Side-chain swaps in a minibinder for a RelE/ParE family toxin

The target is a type II toxin-antitoxin system RelE/ParE family toxin from Gordonia malaquae: MDPGDWQIVLSDEVDRWWGTLSPADTDRARVAINRLRTLGPRLRMPHSRQLSHSLWELRFRCDNAHQRINYTIDADRRIVTLTRFRKQRNNERNEVRRAQGALTRFQEGEHR

The starting design is a 77-residue minibinder: EKLTAEFVRDTYDAAEEAIDDGEDEVGDEILRRFYKESGLPDPGIDLSKMSKKEKKELLKNLKELEKEVEKLEKALQ

Folding the sequences together gives this model.
Amino acid sequence: MDPGDWQIVLSDEVDRWWGTLSPADTDRARVAINRLRTLGPRLRMPHSRQLSHSLWELRFRCDNAHQRINYTIDADRRIVTLTRFRKQRNNERNEVRRAQGALTRFQEGEHR
Amino acid sequence: EKLTAEFVRDTYDAAEEAIDDGEDEVGDEILRRFYKESGLPDPGIDLSKMSKKEKKELLKNLKELEKEVEKLEKALQ
Repeated sequence: MDPGDWQIVLSDEVDRWWGTLSPADTDRARVAINRLRTLGPRLRMPHSRQLSHSLWELRFRCDNAHQRINYTIDADRRIVTLTRFRKQRNNERNEVRRAQGALTRFQEGEHR
Repeated sequence: EKLTAEFVRDTYDAAEEAIDDGEDEVGDEILRRFYKESGLPDPGIDLSKMSKKEKKELLKNLKELEKEVEKLEKALQ
């Protein structure tokens, strides 16, 4: 057992996008996810960027584009992905807002 | 974490994207992390104070570094 591994939970959005990838692009996305699985909160630029206290951005190339997967780090070595987008020159602000909305909904669903 | 051709290439790609998009603070973060992890001396780059020509020269130097590191890696195999 490797105590350093993090559990990666794919949101429905990320899972659907993952299912659209060619085998080669799946391998590229897997490399990015494996970095996150291994390093968790230690993953830093250029592969990950912290956007706010609880919101992070995984950064990688696949499908001939710069991809972003937004995620939050939960308790018990669990990383929960939220949204995915293809980076374009001026779409970051709107996509971060969308990711924040997804984070809020996830946090409300965790209420006990 | 160390100086490899892959790390230089990943840094180049990310910095070029940030510079092309005018995201100077993101580019600074990428470059600062690169020097810290590679063990190279940090020259204190501040993209907001650099001309377009200076940014192009920076990217050229990273590409040359990638080539030099790649040659060394190949020679050590």

The site on the target includes R35 and E92 in helices, R49, R59, R61, H66 and R68 in strands, and R44, M45, P46, H47, K87, Q88 and R89 in loops. All structures and binding outcomes here are computed rather than measured. Each round makes one or two swaps in the parent, the best design so far, and compares the result with it. The starting design is the first parent, and it has no reliably predicted position on the target.

Round 1 combines D21T in the binder's first helix with E23W in the following loop. Carrying both, the binder is predicted to bind worse than the parent. Two negative charges give way to a small polar group and a bulky ring, but neither design docks convincingly, so contacts cannot explain the difference. The parent stays.

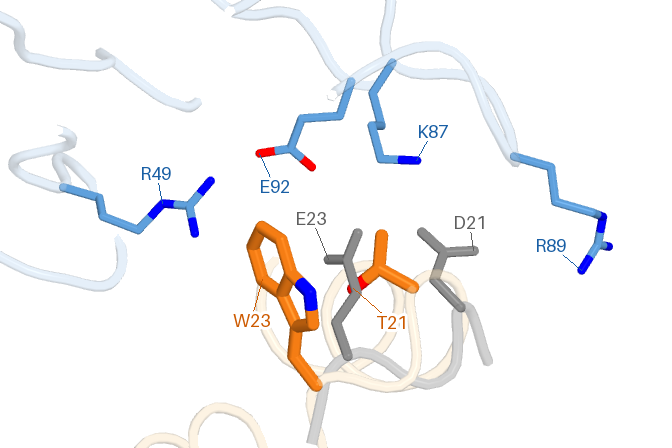
D21T and E23W with target R49, K87, R89 and E92, showing old side chains in gray, new ones in orange and target residues in blue. Each close-up shows one of several predicted models, with close polar atoms joined by dashes; only those that persist from model to model count as bonds in the text.

Round 2 tries D10T in the first helix. Relative to the parent, it seems to disfavor complex formation in the model. Threonine removes a charge and adds a branch next to the backbone, but with both placements uncertain, no particular contact can be blamed. The swap is dropped.

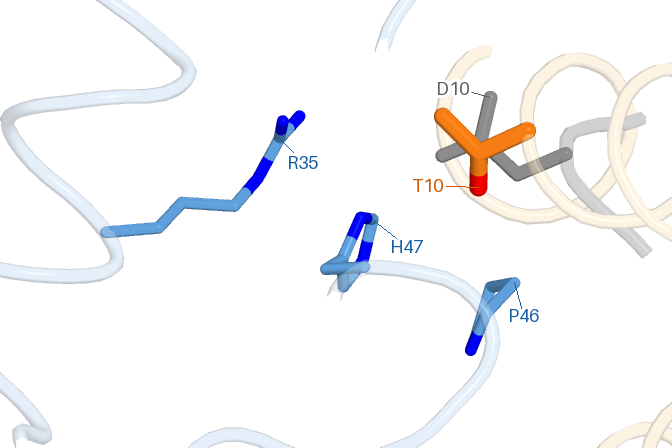
D10T with target R35, P46 and H47.

Round 3 pairs E29Q with R33K in the second helix. Their predicted effect on binding is negative. One neutralizes an acid and the other exchanges one base for another. Again there are no dependable contacts to compare, and the starting design remains the parent.

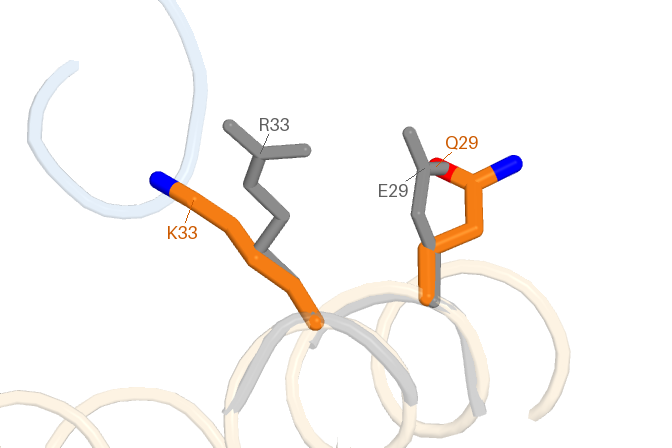
E29Q and R33K, with the old binder laid onto the new pose and no target residue near enough to draw.

Round 4 introduces A5K and Y12R in the first helix. With these, the binder is predicted to bind better than the parent. The complex now has a credible arrangement, yet neither new side chain keeps a contact with the target. The benefit may be indirect, perhaps through the helix itself, and cannot be assigned to either swap. Both go into the new parent.

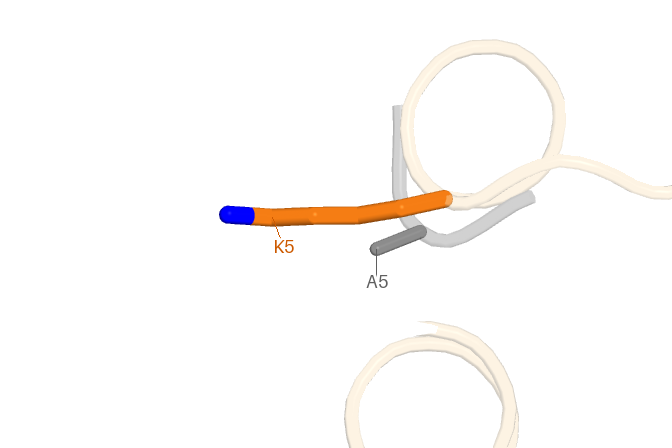
A5K, with no target residue near enough to draw.

Round 5 makes E17V in the first helix. Against the new parent, it appears to strongly disfavor the modelled complex. Binder E17 hydrogen-bonds to and rests against target H66, and forms a salt bridge with target R68. Valine can supply neither the charge nor the hydrogen bond, a likely reason the variant loses its defined placement. E17 stays.

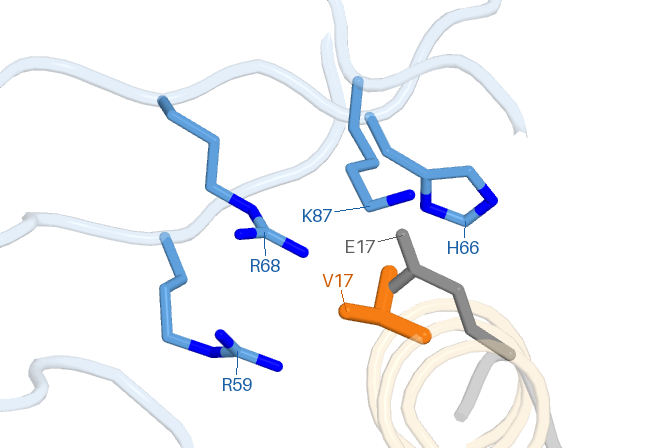
E17V with target R59, H66, R68 and K87.

Round 6 combines F7Y in the first helix with I30V in the second. The computed effect on binding is strongly positive. Binder F7 only grazes target P46, whereas Y7 packs against it. Binder I30 lies against target M45, and the smaller V30 touches both M45 and P46. Elsewhere, binder D13 gains a salt bridge to target R61, plus packing and a hydrogen bond with H66, while binder E17 gives up its hydrogen bond to that histidine.

A plausible reading is that a closer fit around the nonpolar M45 and P46 lets the neighboring polar groups settle differently. Neither swap is tested alone, so they share the credit, and both are carried forward.

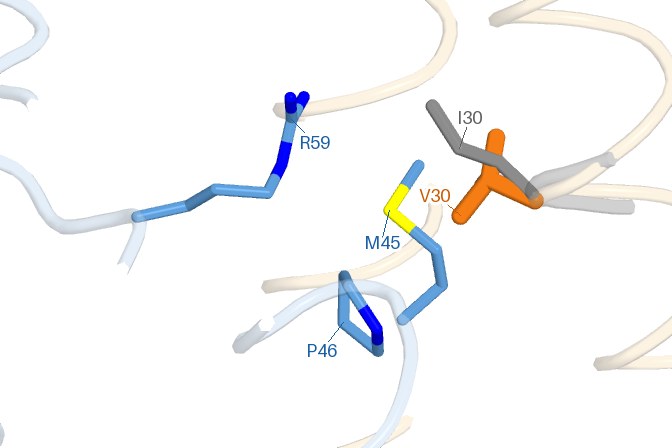
I30V with target M45, P46 and R59.

Round 7 tries E29N in the second helix. Carrying it, the binder is expected to bind far worse than the parent. Binder E29 lies along target M45 and R49 and pairs its charge with R49. Asparagine is shorter and neutral, so it probably cannot stand in for that pairing, and the variant has no trustworthy pose. E29 is retained.

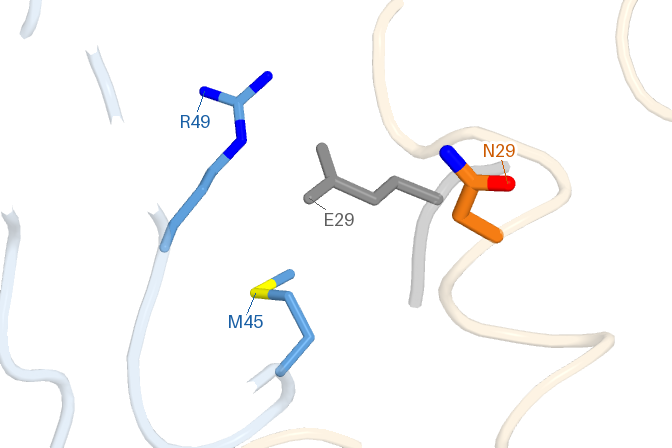
E29N laid onto the parent's pose, with target M45 and R49.

Round 8 combines E17D with E29Y. Relative to the parent, the pair seems to strongly disfavor complex formation in the prediction. Binder E17 now forms salt bridges with target R59 and R68 while touching H66, and binder E29 pairs with R49. Shortening one acid and replacing the other with a neutral ring leaves the placement unresolved. Either could be responsible, and neither is kept.

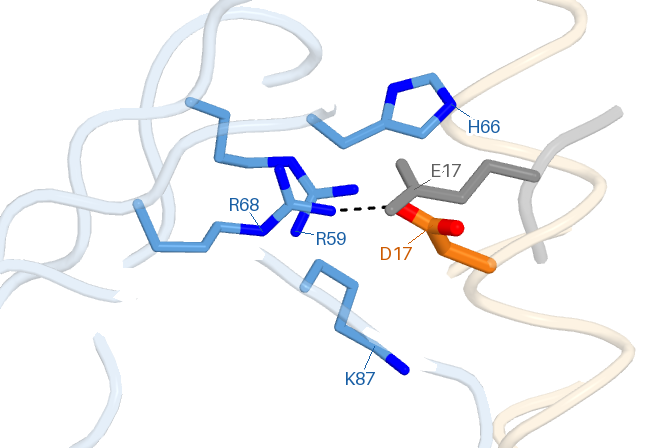
E17D with target R59, H66, R68 and K87.

Round 9 pairs A14I in the first helix with R33F in the second. Their predicted effect is strongly negative. Binder A14 only brushes target P46 and R59, while binder R33 packs against target R44 and M45. Isoleucine might crowd the first spot and phenylalanine might fit the second poorly, but the variant has no reliable pose to show either. The parent is unchanged.

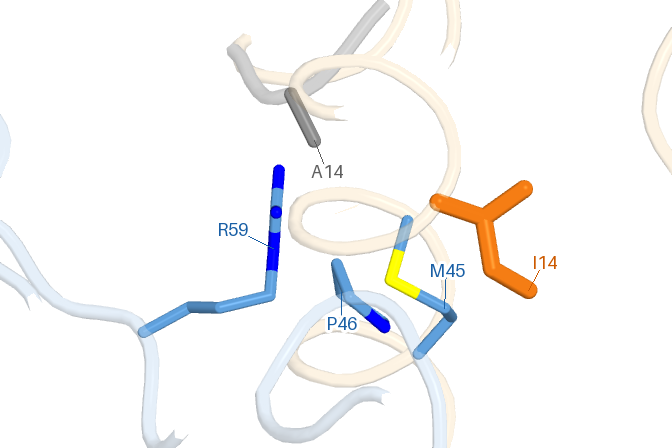
A14I laid onto the parent's pose, with target M45, P46 and R59.

Round 10 makes E17K. With this swap, the binder is predicted to bind much worse than the parent. A positive side chain replaces the acid that pairs with target R59 and R68, and no convincing complex emerges. Repulsion may contribute, but neutral valine also fares badly here, so loss of the acid's interactions is the simpler shared explanation. The swap is discarded.

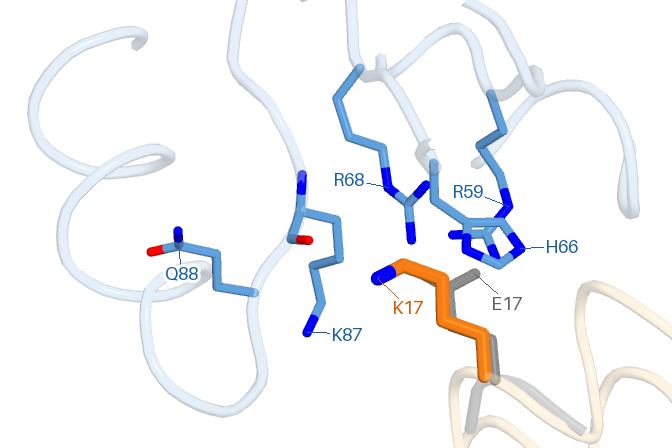
E17K laid onto the parent's pose, with target R59, H66, R68, K87 and Q88.

Round 11 tries E29D. Compared with the parent, it appears to weigh heavily against the modelled complex. Aspartate keeps the charge but is one methylene shorter, and the docking becomes uncertain. Together with E29N, this suggests that the position needs glutamate's length to lie against target M45 and reach R49. E29 stays.

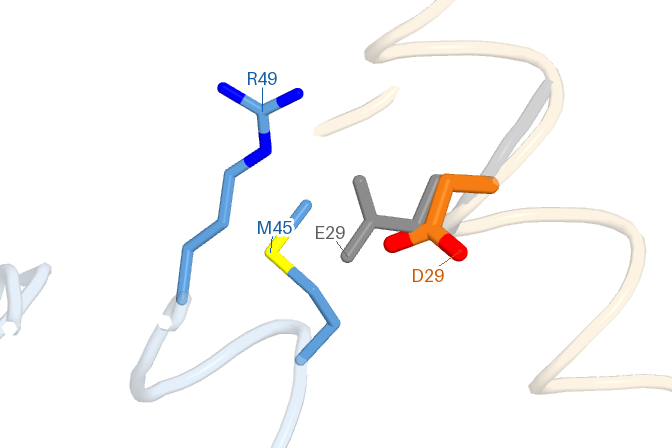
E29D laid onto the parent's pose, with target M45 and R49.

Round 12 introduces V26E in the second helix. Its computed effect on binding is strongly negative. Binder V26 makes only glancing contact with target M45, R49 and R59. The glutamate packs against R49 and R59 and forms salt bridges with them and R68, but it also approaches the target's acidic E57 and E92. Meanwhile, binder D13 loses its hydrogen bond and packing with H66, and binder R33 comes away from M45.

New salt bridges are therefore no guarantee of a better prediction. Accommodating a longer, charged side chain here seems to cost more than it returns, and V26 stays.

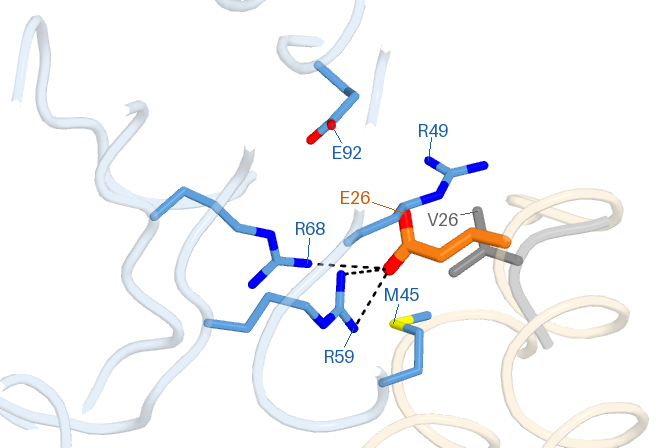
V26E with target M45, R49, R59, R68 and E92.

Round 13 combines V26E with E23D in the loop. Carrying both, the binder is predicted to bind far worse than the parent. Binder E23 forms a salt bridge with target K87, whereas the shorter D23 holds no lasting contact. This time E26 only packs against target M45, and binder D21 loses its packing against target R89. Since V26E is already costly alone, the share due to E23D is unclear. Both are dropped.

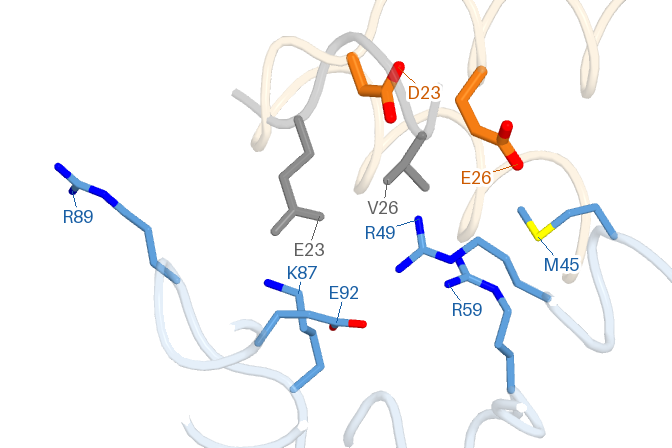
V26E and E23D with target M45, R49, R59, K87, R89 and E92.

Round 14 tests R33F alone. Relative to the parent, it seems to strongly disfavor the computed complex. Binder R33 sits near the like charge of target R44, so removing its charge might look helpful, yet the variant cannot be placed with confidence. Arginine's long, flexible chain probably packs against R44 and M45 in a way a rigid ring cannot. This swap could account for round 9 by itself, leaving A14I unjudged. R33 stays.

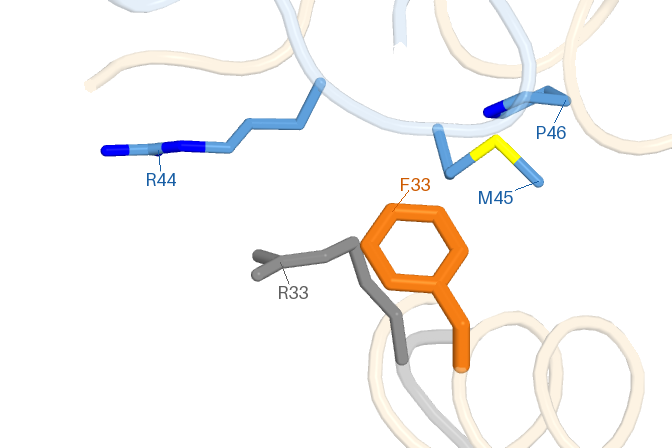
R33F laid onto the parent's pose, with target R44, M45 and P46.

Round 15 makes E68K in the binder's third helix. The predicted effect on binding is positive. Neither the glutamate nor the lysine stays in touch with the target, so contacts do not explain the gain. The charge reversal may act within the binder itself. This variant becomes the parent.

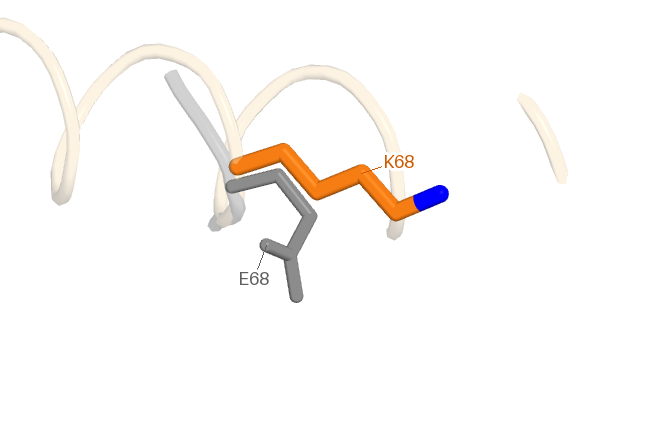
E68K, with no target residue near enough to draw.

Round 16 pairs Y7R with D20E, both in the first helix. With them, the binder is expected to bind much worse than the parent. Binder Y7 rests on target P46, and binder D20 has a hydrogen bond to target R89 that involves the backbone. Aromatic rings pack well against proline, so arginine may be a poor substitute, but the variant has no dependable pose and the two effects cannot be separated. Neither swap is kept.

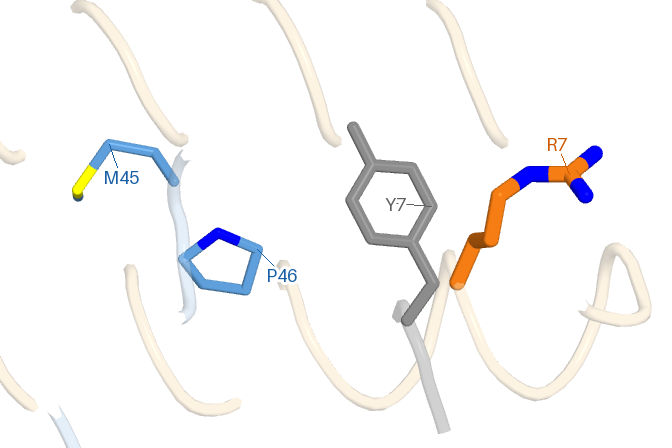
Y7R with target M45 and P46.

Round 17 combines D10K with E23S. Against the parent, the pair appears to strongly disfavor complex formation in the model. Binder D10 forms a salt bridge with target R35, hydrogen-bonds to H47 and packs against P46 and H47, while binder E23 pairs with K87. Reversing one charge and removing the other plausibly undoes both pairings, and the placement becomes unreliable. The parent stays, with the blame undivided.

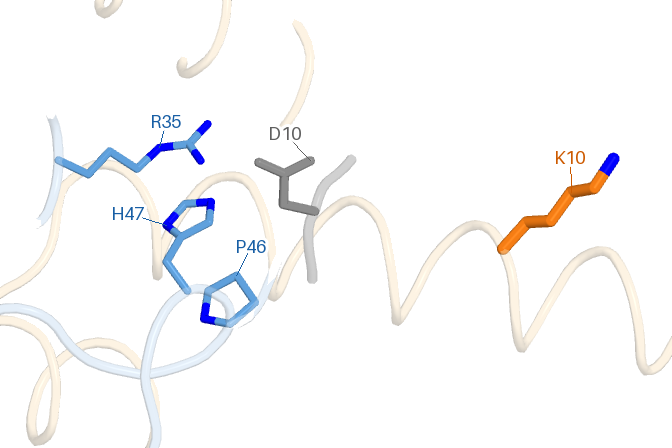
D10K laid onto the parent's pose, with target R35, P46 and H47.

Round 18 tries E23I. Its computed effect is strongly negative. Isoleucine cannot replace the salt bridge from binder E23 to target K87, and no well-defined complex is predicted. This single swap supports the inference that the loop needs an acid long enough to reach the lysine, which also fits the rounds containing D23 and S23. E23 is retained.

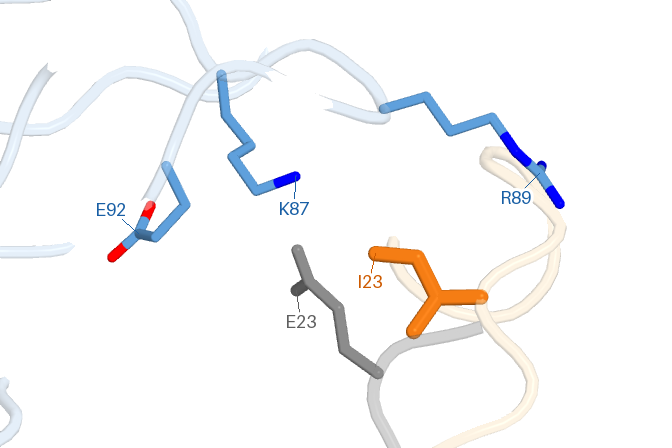
E23I laid onto the parent's pose, with target K87, R89 and E92.

Round 19 tests E17D alone. Carrying it, the binder is predicted to bind far worse than the parent. The charge survives, but the secure placement does not, probably because aspartate is too short to span target R59 and R68 while resting on H66. With valine and lysine, this points to a need for both charge and reach. E17 stays.

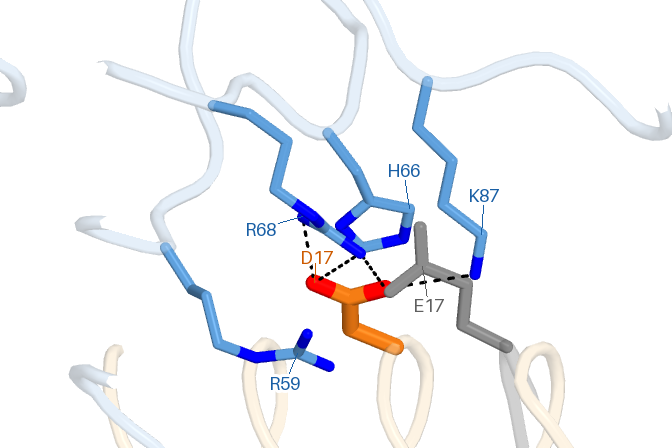
E17D with target R59, H66, R68 and K87.

The best design overall is the one from round 15, carrying A5K, F7Y, Y12R, I30V and E68K. It has a confidently modelled interface and is predicted to bind far better than the start: EKLTKEYVRDTRDAAEEAIDDGEDEVGDEVLRRFYKESGLPDPGIDLSKMSKKEKKELLKNLKELEKKVEKLEKALQ

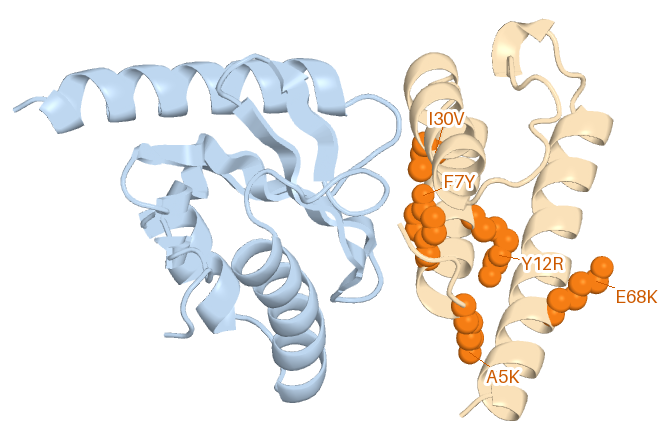
The final complex, with the target in pale blue, the binder in pale orange and side chains that differ from the start as orange spheres.

For this largely basic site, the predictions favor a binder with precisely placed acids. The best evidence is for binder E17 against target R59, R68 and H66, binder E29 against R49 and M45, and binder E23 against K87. Each appears to need glutamate, and at positions 17 and 29 even aspartate is strongly disfavored. Other binder acids extend the interface, though their individual contributions are less certain: E6 meets target R35, D10 meets R35 and H47, D13 meets R61 and H66, D20 meets R89, and D21 meets K87 and R89.

Around target M45 and P46, the predictions favor close packing from an aromatic ring at binder position 7 and a small nonpolar side chain at 30, with Y7 and V30 supported as a pair. They also favor arginine over phenylalanine at binder position 33, despite nearby target R44. The changes to avoid, on this computed evidence, are shortening, neutralizing or reversing the key glutamates, and adding an acid at binder position 26 merely because target arginines are within reach.